# Substitutions in an antibody Fv directed at a DUF4115 domain-containing protein

The target is a DUF4115 domain-containing protein from Burkholderiaceae: RAGVSAAAPAQPASVAVAAGQSMVELKVKQDSWFSVRDKSGKELFSGLVRGGEAKQVAGDGPFKVTIGNKAGLDTVAFDGKPVDPAKYSAARGNVARFTLP

The starting Fv, numbered sequentially along each chain, is the first template: VH: EVQLVESGAEVKKPGSSVKVSCKASGGTSGLRRDTWVRQAPGQGLEWVGGFLLNVDLANYAQKFQGRVTITADESTSTAYMELTSLTSEDTAVYYCARYVSSDDIREYPWGQGTLVTVSS VL: DIQLTQSPSSLSASVGDRVTITCQASQDISKYLNWYQQKPGKAPNLLIYDASKLQTGVPSRFRGSGSGTDFTFTISSLQPEDIATYYCQQDNMKPSTFGQGTRLEIK

Structure prediction before any mutation:
Amino acid sequence: RAGVSAAAPAQPASVAVAAGQSMVELKVKQDSWFSVRDKSGKELFSGLVRGGEAKQVAGDGPFKVTIGNKAGLDTVAFDGKPVDPAKYSAARGNVARFTLP
Amino acid sequence: EVQLVESGAEVKKPGSSVKVSCKASGGTSGLRRDTWVRQAPGQGLEWVGGFLLNVDLANYAQKFQGRVTITADESTSTAYMELTSLTSEDTAVYYCARYVSSDDIREYPWGQGTLVTVSS
Amino acid sequence: DIQLTQSPSSLSASVGDRVTITCQASQDISKYLNWYQQKPGKAPNLLIYDASKLQTGVPSRFRGSGSGTDFTFTISSLQPEDIATYYCQQDNMKPSTFGQGTRLEIK
């Protein structure tokens, strides 16, 4: 990524991921609710991600994910790789609920 | 600008229930979170619970789990908090608060507080 | 649950003084800490959200900083109307929690 360094990402440092855990990242263009539950059903995060920002959540997958403003969504990533939009774009309405991986 | 108006003060007996309402004067449409916070006389703020309307997600503080229900009526822009099995330790001012966002406008209005007194 | 410990529990200061209040979280809460002002007989009022962002209409003498577990709230030049109790609140994990409060008085 030599040429990409001139367009360095504006996002903050990533969350530390423990060995054997996974990470989900949500980037939004508009404020959105974001909720992530781990494999045991424990809520790892539930709250607001402000437009223009990102939120990273680490834990024991698979994750149950809720995104409260789908229209304001920029990207969703799992372990650093973009999630297939089919996971969340097919649902009607402005709320997406899906599992990762 | 959104303003929240809560229902009037209440005096309750131990073992009864109370339901406090919180109505917004205007605004709505975008993201909305309803929050309930209480304050016993001379004490600090205590989070009771919250409700993320857009995703139908409620969370309650553990000490209230099973006794509190937070609901909303979108058509009247009203939030409710019902607390059951009251004891004297539930005597407090109960505040409603909201996060309301629409495009670039974010507001964090608070109600004036509702005094609930629990005495035999 | 995440505990927030404010320091000091109370303080007195003179008009014009710089006032500093700290809030320490029992776990990493990233930047998701808010500061509220509550005047006697009134509802709390949000001053600062996300550790350092000033809410609309709040005077610029109020400032917040920090991330992780250690957060600071500062009033650069204390005014008579700043007599209040100040609370930190974390909103990173549910249940949300408040610090125990810091009562600020004018000498």

All structures and effects on binding are computed rather than measured, and may be mistaken.

## The contacts around target D31, W33 and R50

The first mutant combines heavy-chain Y99R + light-chain Y49N. Heavy-chain Y99 hydrogen-bonds to target D31 and rests against target W33 and L48, while light-chain Y49, a framework residue, lies against target R50. The pair is expected to reduce affinity greatly. No reliable complex is modelled, so the loss of aromatic packing is only a possible cause.

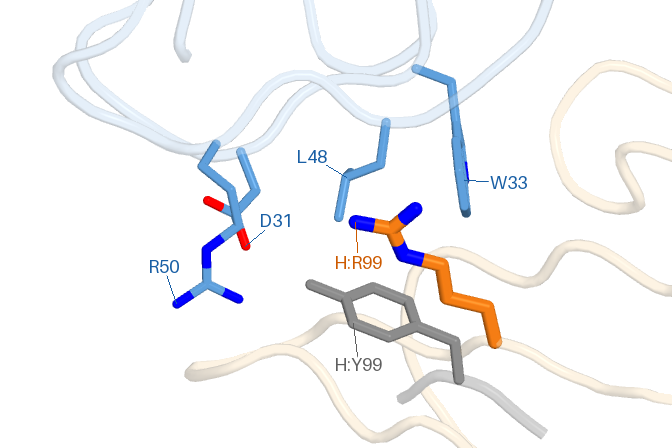
Heavy-chain Y99R is shown with the old side chain in gray, the new one in orange, and target D31, W33, L48 and R50 in blue. Only one of the repeated predictions is pictured each time, with dashes for its possible hydrogen bonds; the text goes by what most predictions agree on, which may be fewer bonds.

Heavy-chain N54I + V55Y alters CDR-H2. The asparagine packs against and hydrogen-bonds to target W33; the valine contacts target W33, T66 and V95 and makes a backbone hydrogen bond to target R97. This mutant is expected to be a much weaker binder. Its placement is uncertain, but a lost amide or a crowding ring could be responsible.

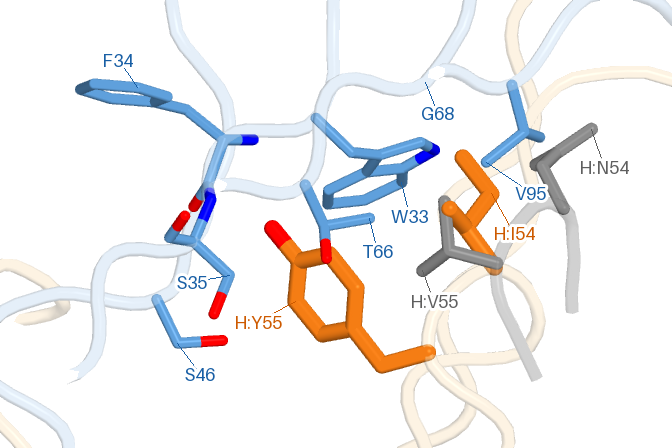
Heavy-chain N54I + V55Y is shown near target W33, T66, G68 and V95.

Heavy-chain Y99F, in CDR-H3, removes only the hydroxyl that bonds to target D31. The substitution is expected to reduce affinity. Although the new contacts cannot be established, the result suggests that this hydrogen bond helps hold the starting arrangement.

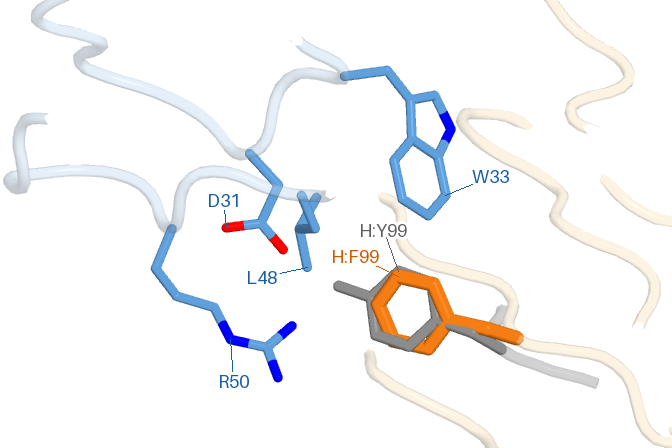
Heavy-chain Y99F appears with target D31, W33, L48 and R50.

Heavy-chain L57A + S101F + light-chain Y49K changes a leucine that grazes target S35, R37, E43 and S46, a serine that grazes target D31, and the tyrosine against target R50. A weaker binder is expected. There is no dependable structure, though lysine beside target R50 could introduce charge repulsion.

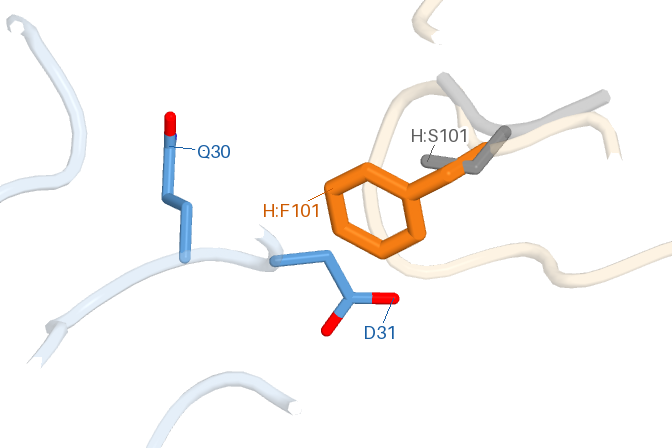
Heavy-chain S101F is drawn beside target Q30 and D31.

The next mutant is heavy-chain R106H + light-chain Y32E + light-chain Y49F. The arginine forms a salt bridge with target D31 close to the like-charged target R50, and the tyrosines contact target K55 and R50, respectively. Affinity is expected to fall sharply. The geometry is unresolved; mostly neutral histidine would probably forfeit the salt bridge, but its effect cannot be separated from the others.

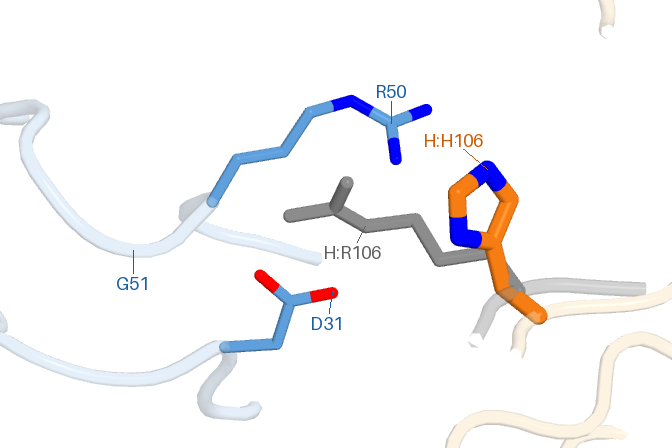
Heavy-chain R106H is overlaid on the template's pose near target D31, R50 and G51.

Heavy-chain Y99I + light-chain K31Y replaces the tyrosine spanning target D31, W33 and L48 and a lysine salt-bridged to target E53. Together they are expected to reduce affinity greatly. No convincing complex emerges, plausibly because neither replacement can reproduce its predecessor's polar interaction.

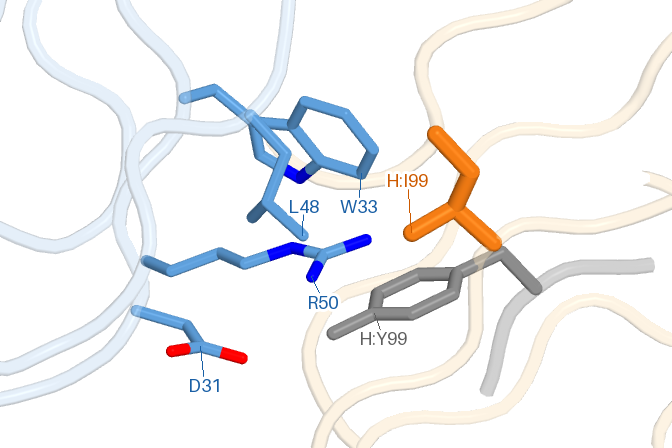
Heavy-chain Y99I is shown among target D31, W33, L48 and R50.

Heavy-chain R33V shortens a CDR-H1 side chain that lies against target W33. The mutant is expected to be a weaker binder. Its contacts are uncertain, but valine may lack the reach to cover the indole in the starting orientation.

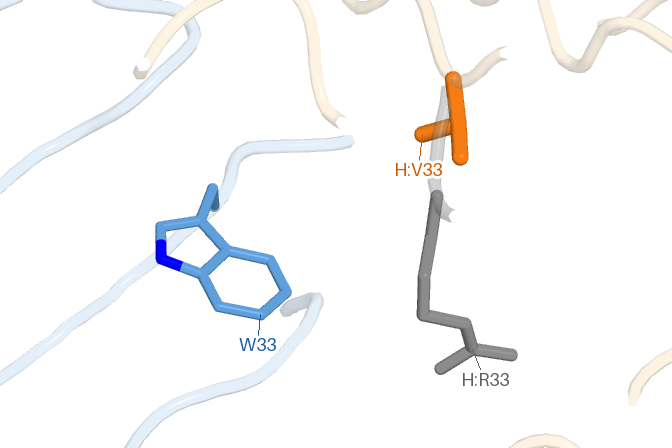
Heavy-chain R33V appears beside target W33.

Heavy-chain N54T + V55I + Y99E changes three neighbours of target W33, including the tyrosine bonded to target D31. A large loss of affinity is expected. Without a trustworthy structure the cause remains open, although glutamate could repel target D31.

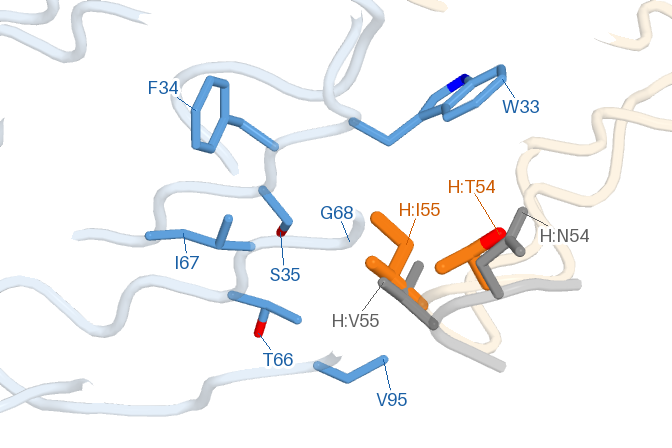
Heavy-chain N54T + V55I is drawn with target W33, T66, G68 and V95.

## The heavy-chain rim and CDR-H2

In heavy-chain R32N + S101P, the original residues only brush target W33 and D31, respectively. This mutant is expected to be a far weaker binder. It cannot be placed reliably, and such slight contacts do not explain the loss; altered loop conformations might.

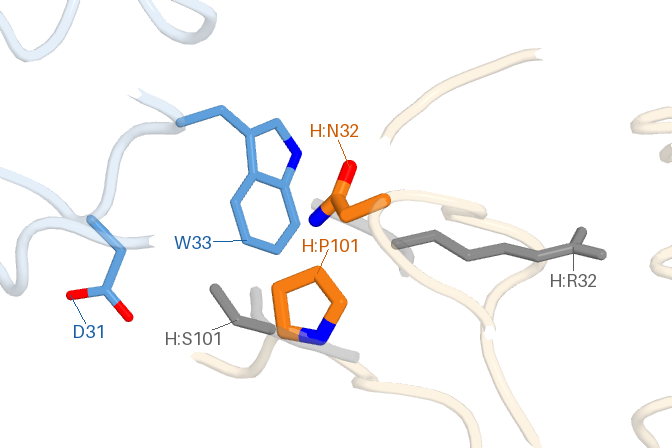
Heavy-chain R32N + S101P is overlaid on the template's pose with target D31 and W33.

Heavy-chain R32Y changes only that arginine at the edge of target W33. It is expected to reduce affinity greatly. Again no clear binding mode appears, and the arginine may matter through its charge or its support of CDR-H1.

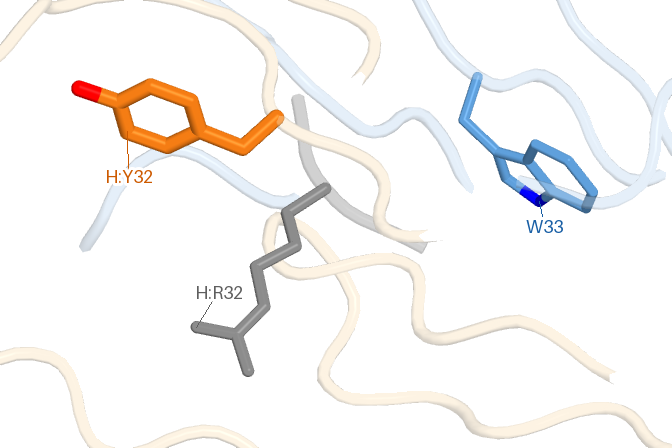
Heavy-chain R32Y is shown near target W33.

Heavy-chain Y108H replaces a CDR-H3 tyrosine hydrogen-bonded to target R50. Predicted affinity is essentially unchanged, and the template is retained. Histidine makes no persistent target contact and light-chain K94 loses its bond to the backbone of target S46, but heavy-chain S101 gains a hydrogen bond to target D31, which may compensate.

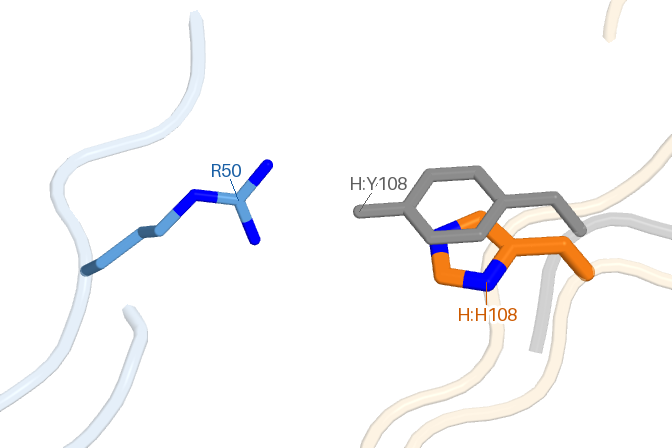
Heavy-chain Y108H appears with target R50.

Heavy-chain N54V exchanges the amide that bonds to target W33 for a branched hydrocarbon. A much weaker binder is expected, so the starting Fv remains the template. The new contacts are undetermined, but this single substitution suggests that the position needs asparagine's polarity or its tolerance of tight backbone turns.

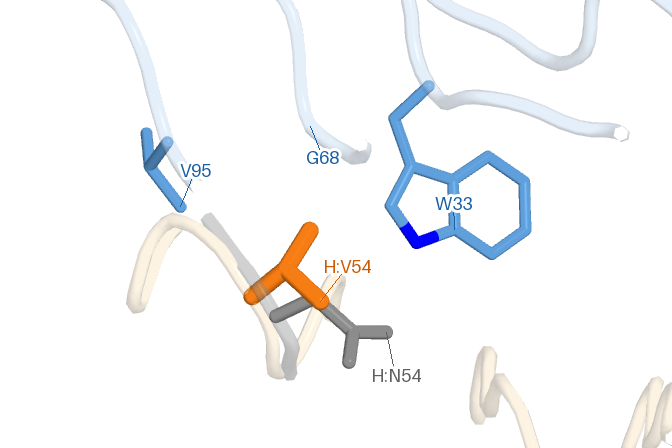
Heavy-chain N54V is overlaid on the template's pose beside target W33, G68 and V95.

## CDR-H3 and the light-chain loops

Heavy-chain Y99F + D103A removes the hydroxyl bonded to target D31 and an aspartate with no persistent target contact. The pair is expected to enhance affinity and becomes the template.

The Fv shifts, leaving heavy-chain F99 in light contact with target D31, L48 and R50, and heavy-chain A103 grazing target Q30. Heavy-chain N54 trades its hydrogen bond to target W33 for one to the backbone of target G68, against which it also packs. Heavy-chain L57 moves onto target W33 as heavy-chain L31 and R33 leave it. Because Y99F alone is expected to reduce affinity, D103A makes the difference in this background, perhaps by letting CDR-H3 settle differently. Its effect without Y99F is unknown.

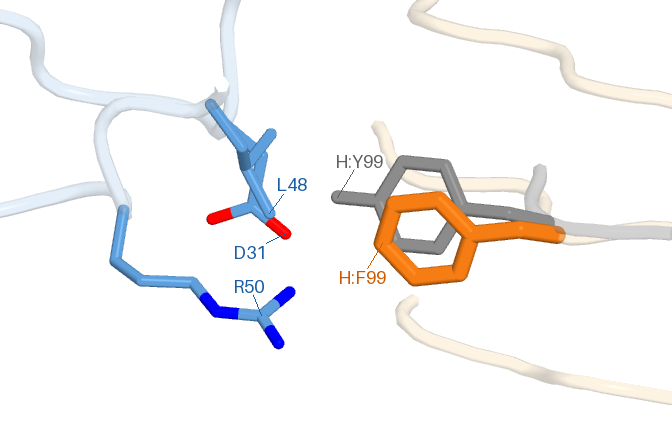
Heavy-chain Y99F is shown with target D31, L48 and R50, the old binder overlaid on the new pose.

Light-chain Y32F removes the hydroxyl from a CDR-L1 ring that now grazes target L48. The mutant is expected to be a stronger binder and is carried forward. Phenylalanine still only brushes target L48, while light-chain K94 gains packing against target W33. A less polar ring may suit this hydrophobic patch and let the neighbouring loop approach.

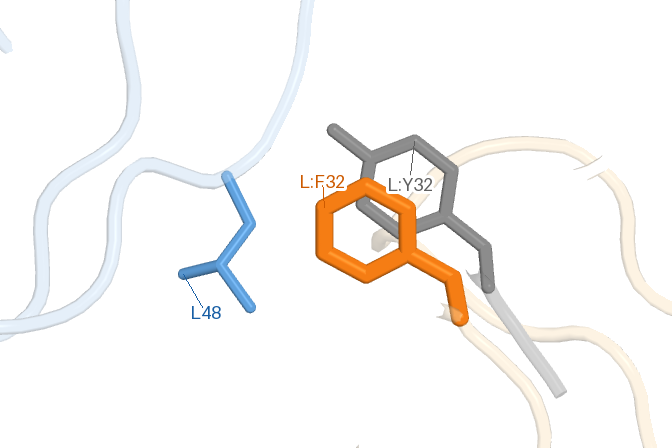
Light-chain Y32F is drawn beside target L48.

Heavy-chain N54I + F99Y + light-chain D50E alters the asparagine bonded to target G68, the phenylalanine skimming target D31 and R50, and an aspartate that packs against and salt-bridges target R50. The combination is expected to reduce affinity greatly and is set aside. No reliable pose results. The loss agrees with the earlier sensitivity of heavy-chain N54, though the restored hydroxyl or longer acid may contribute.

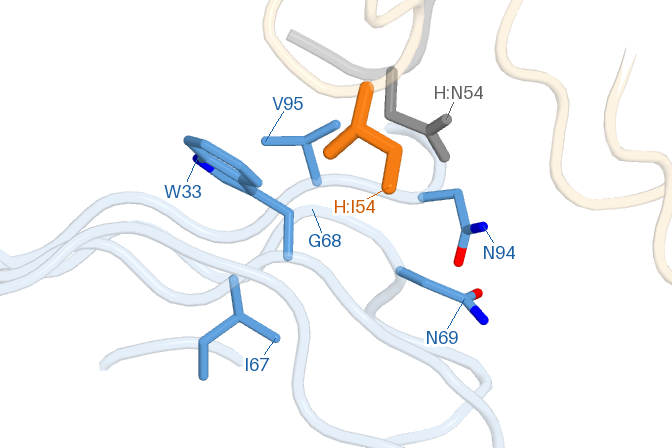
Heavy-chain N54I is overlaid on the template's pose near target W33, G68, N69 and V95.

In heavy-chain D56E + light-chain M93L + light-chain P95T, only the methionine starts with steady contacts, against target W33 and L48. This mutant is expected to be a stronger binder and becomes the template. Leucine keeps both contacts, and the other two positions remain unengaged. Heavy-chain F99 now packs against target D31 and heavy-chain Y108 bonds to target R50, while heavy-chain N54 loses its bond to target G68. Leucine may fit better, or the loops may adjust, but no substitution can be credited individually.

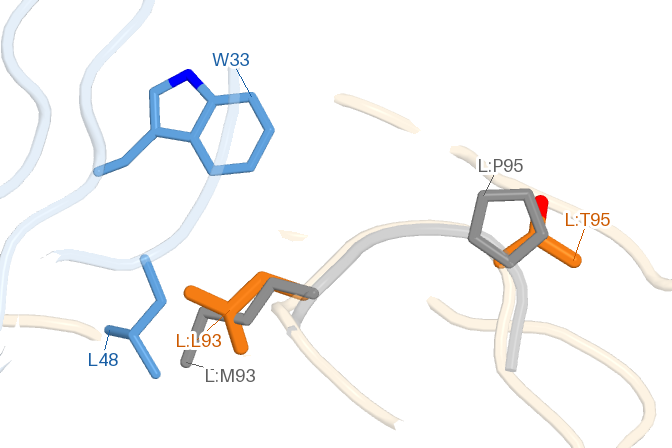
Light-chain M93L + P95T appears with target W33 and L48.

## The edge near target Q30

Heavy-chain S102T adds a methyl group to a CDR-H3 serine that just reaches target Q30. No appreciable change in affinity is expected, and the template stands. Threonine remains equally peripheral, and new packing of heavy-chain A103 against target Q30 apparently adds little.

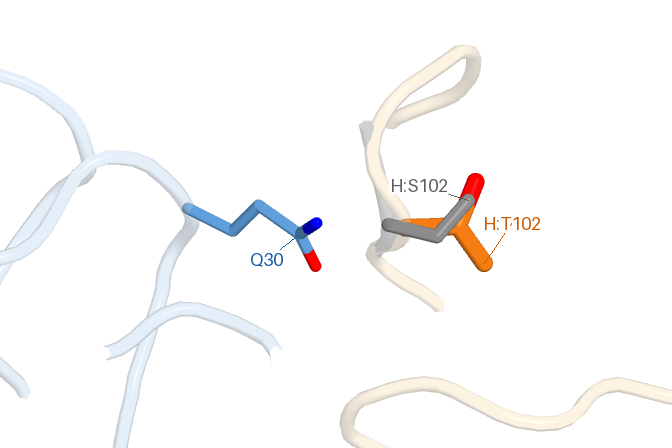
Heavy-chain S102T is shown beside target Q30.

Heavy-chain S102T + light-chain I29V pairs the same substitution near target Q30 with the shortening of an isoleucine that lacks steady target contact. Affinity is expected to stay about the same, and neither is adopted. Threonine grazes target Q30, heavy-chain A103 again packs against it, and valine stays out of contact, suggesting that both positions tolerate conservative changes.

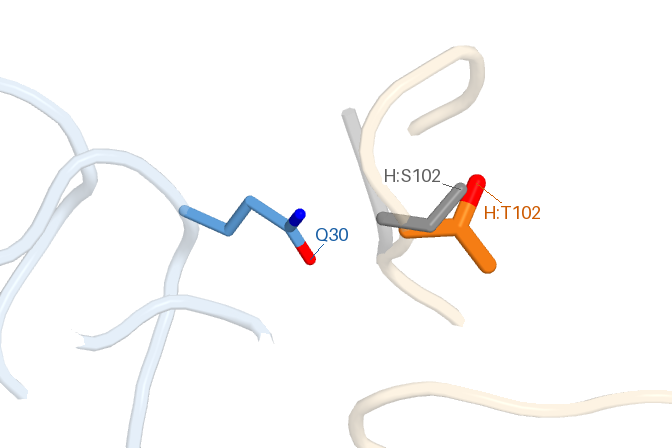
Heavy-chain S102T is drawn in the double mutant with target Q30.

## The interface as a whole

The best design carries heavy-chain D56E + Y99F + D103A and light-chain Y32F + M93L + P95T. It has a confidently modelled interface and is expected to be a much stronger binder than the starting Fv: VH: EVQLVESGAEVKKPGSSVKVSCKASGGTSGLRRDTWVRQAPGQGLEWVGGFLLNVELANYAQKFQGRVTITADESTSTAYMELTSLTSEDTAVYYCARFVSSADIREYPWGQGTLVTVSS VL: DIQLTQSPSSLSASVGDRVTITCQASQDISKFLNWYQQKPGKAPNLLIYDASKLQTGVPSRFRGSGSGTDFTFTISSLQPEDIATYYCQQDNLKTSTFGQGTRLEIK

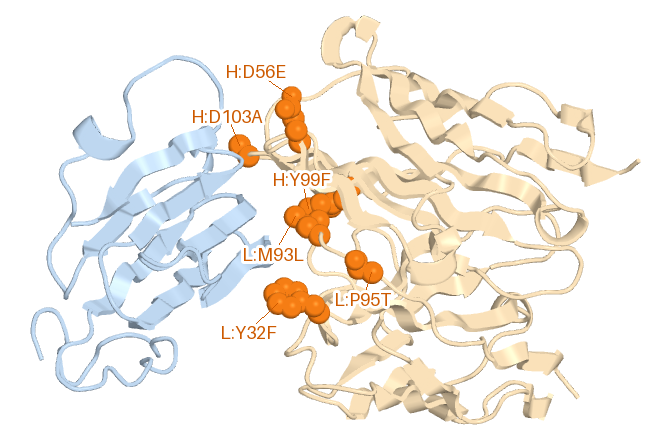
The final complex shows the target in pale blue and the binder in pale orange, with side chains that differ from the start as orange spheres.

The predictions favor hydrophobic cover for target W33 and L48. Heavy-chain L52, V55 and L57 surround the tryptophan, light-chain F32 meets the leucine, and light-chain L93 spans both. Light-chain K94 adds packing on the tryptophan and hydrogen bonds to target S46, while heavy-chain L31 covers target D31, S32 and N69.

Around this patch, they favor complementary charges and hydrogen bonds: heavy-chain R106 and S101 for target D31, light-chain D50 and heavy-chain Y108 for target R50, and light-chain K31 and K53 for target E53. The ring of light-chain Y49 also lies against target R50. At heavy-chain position 99 an aromatic side chain is preferred, with phenylalanine favored only alongside heavy-chain D103A.

They disfavor replacing heavy-chain R32, R33 or N54, at least in the starting Fv, even though none is a main contact in the final complex. In particular, every mutant with a β-branched residue at heavy-chain position 54 is expected to be a much weaker binder.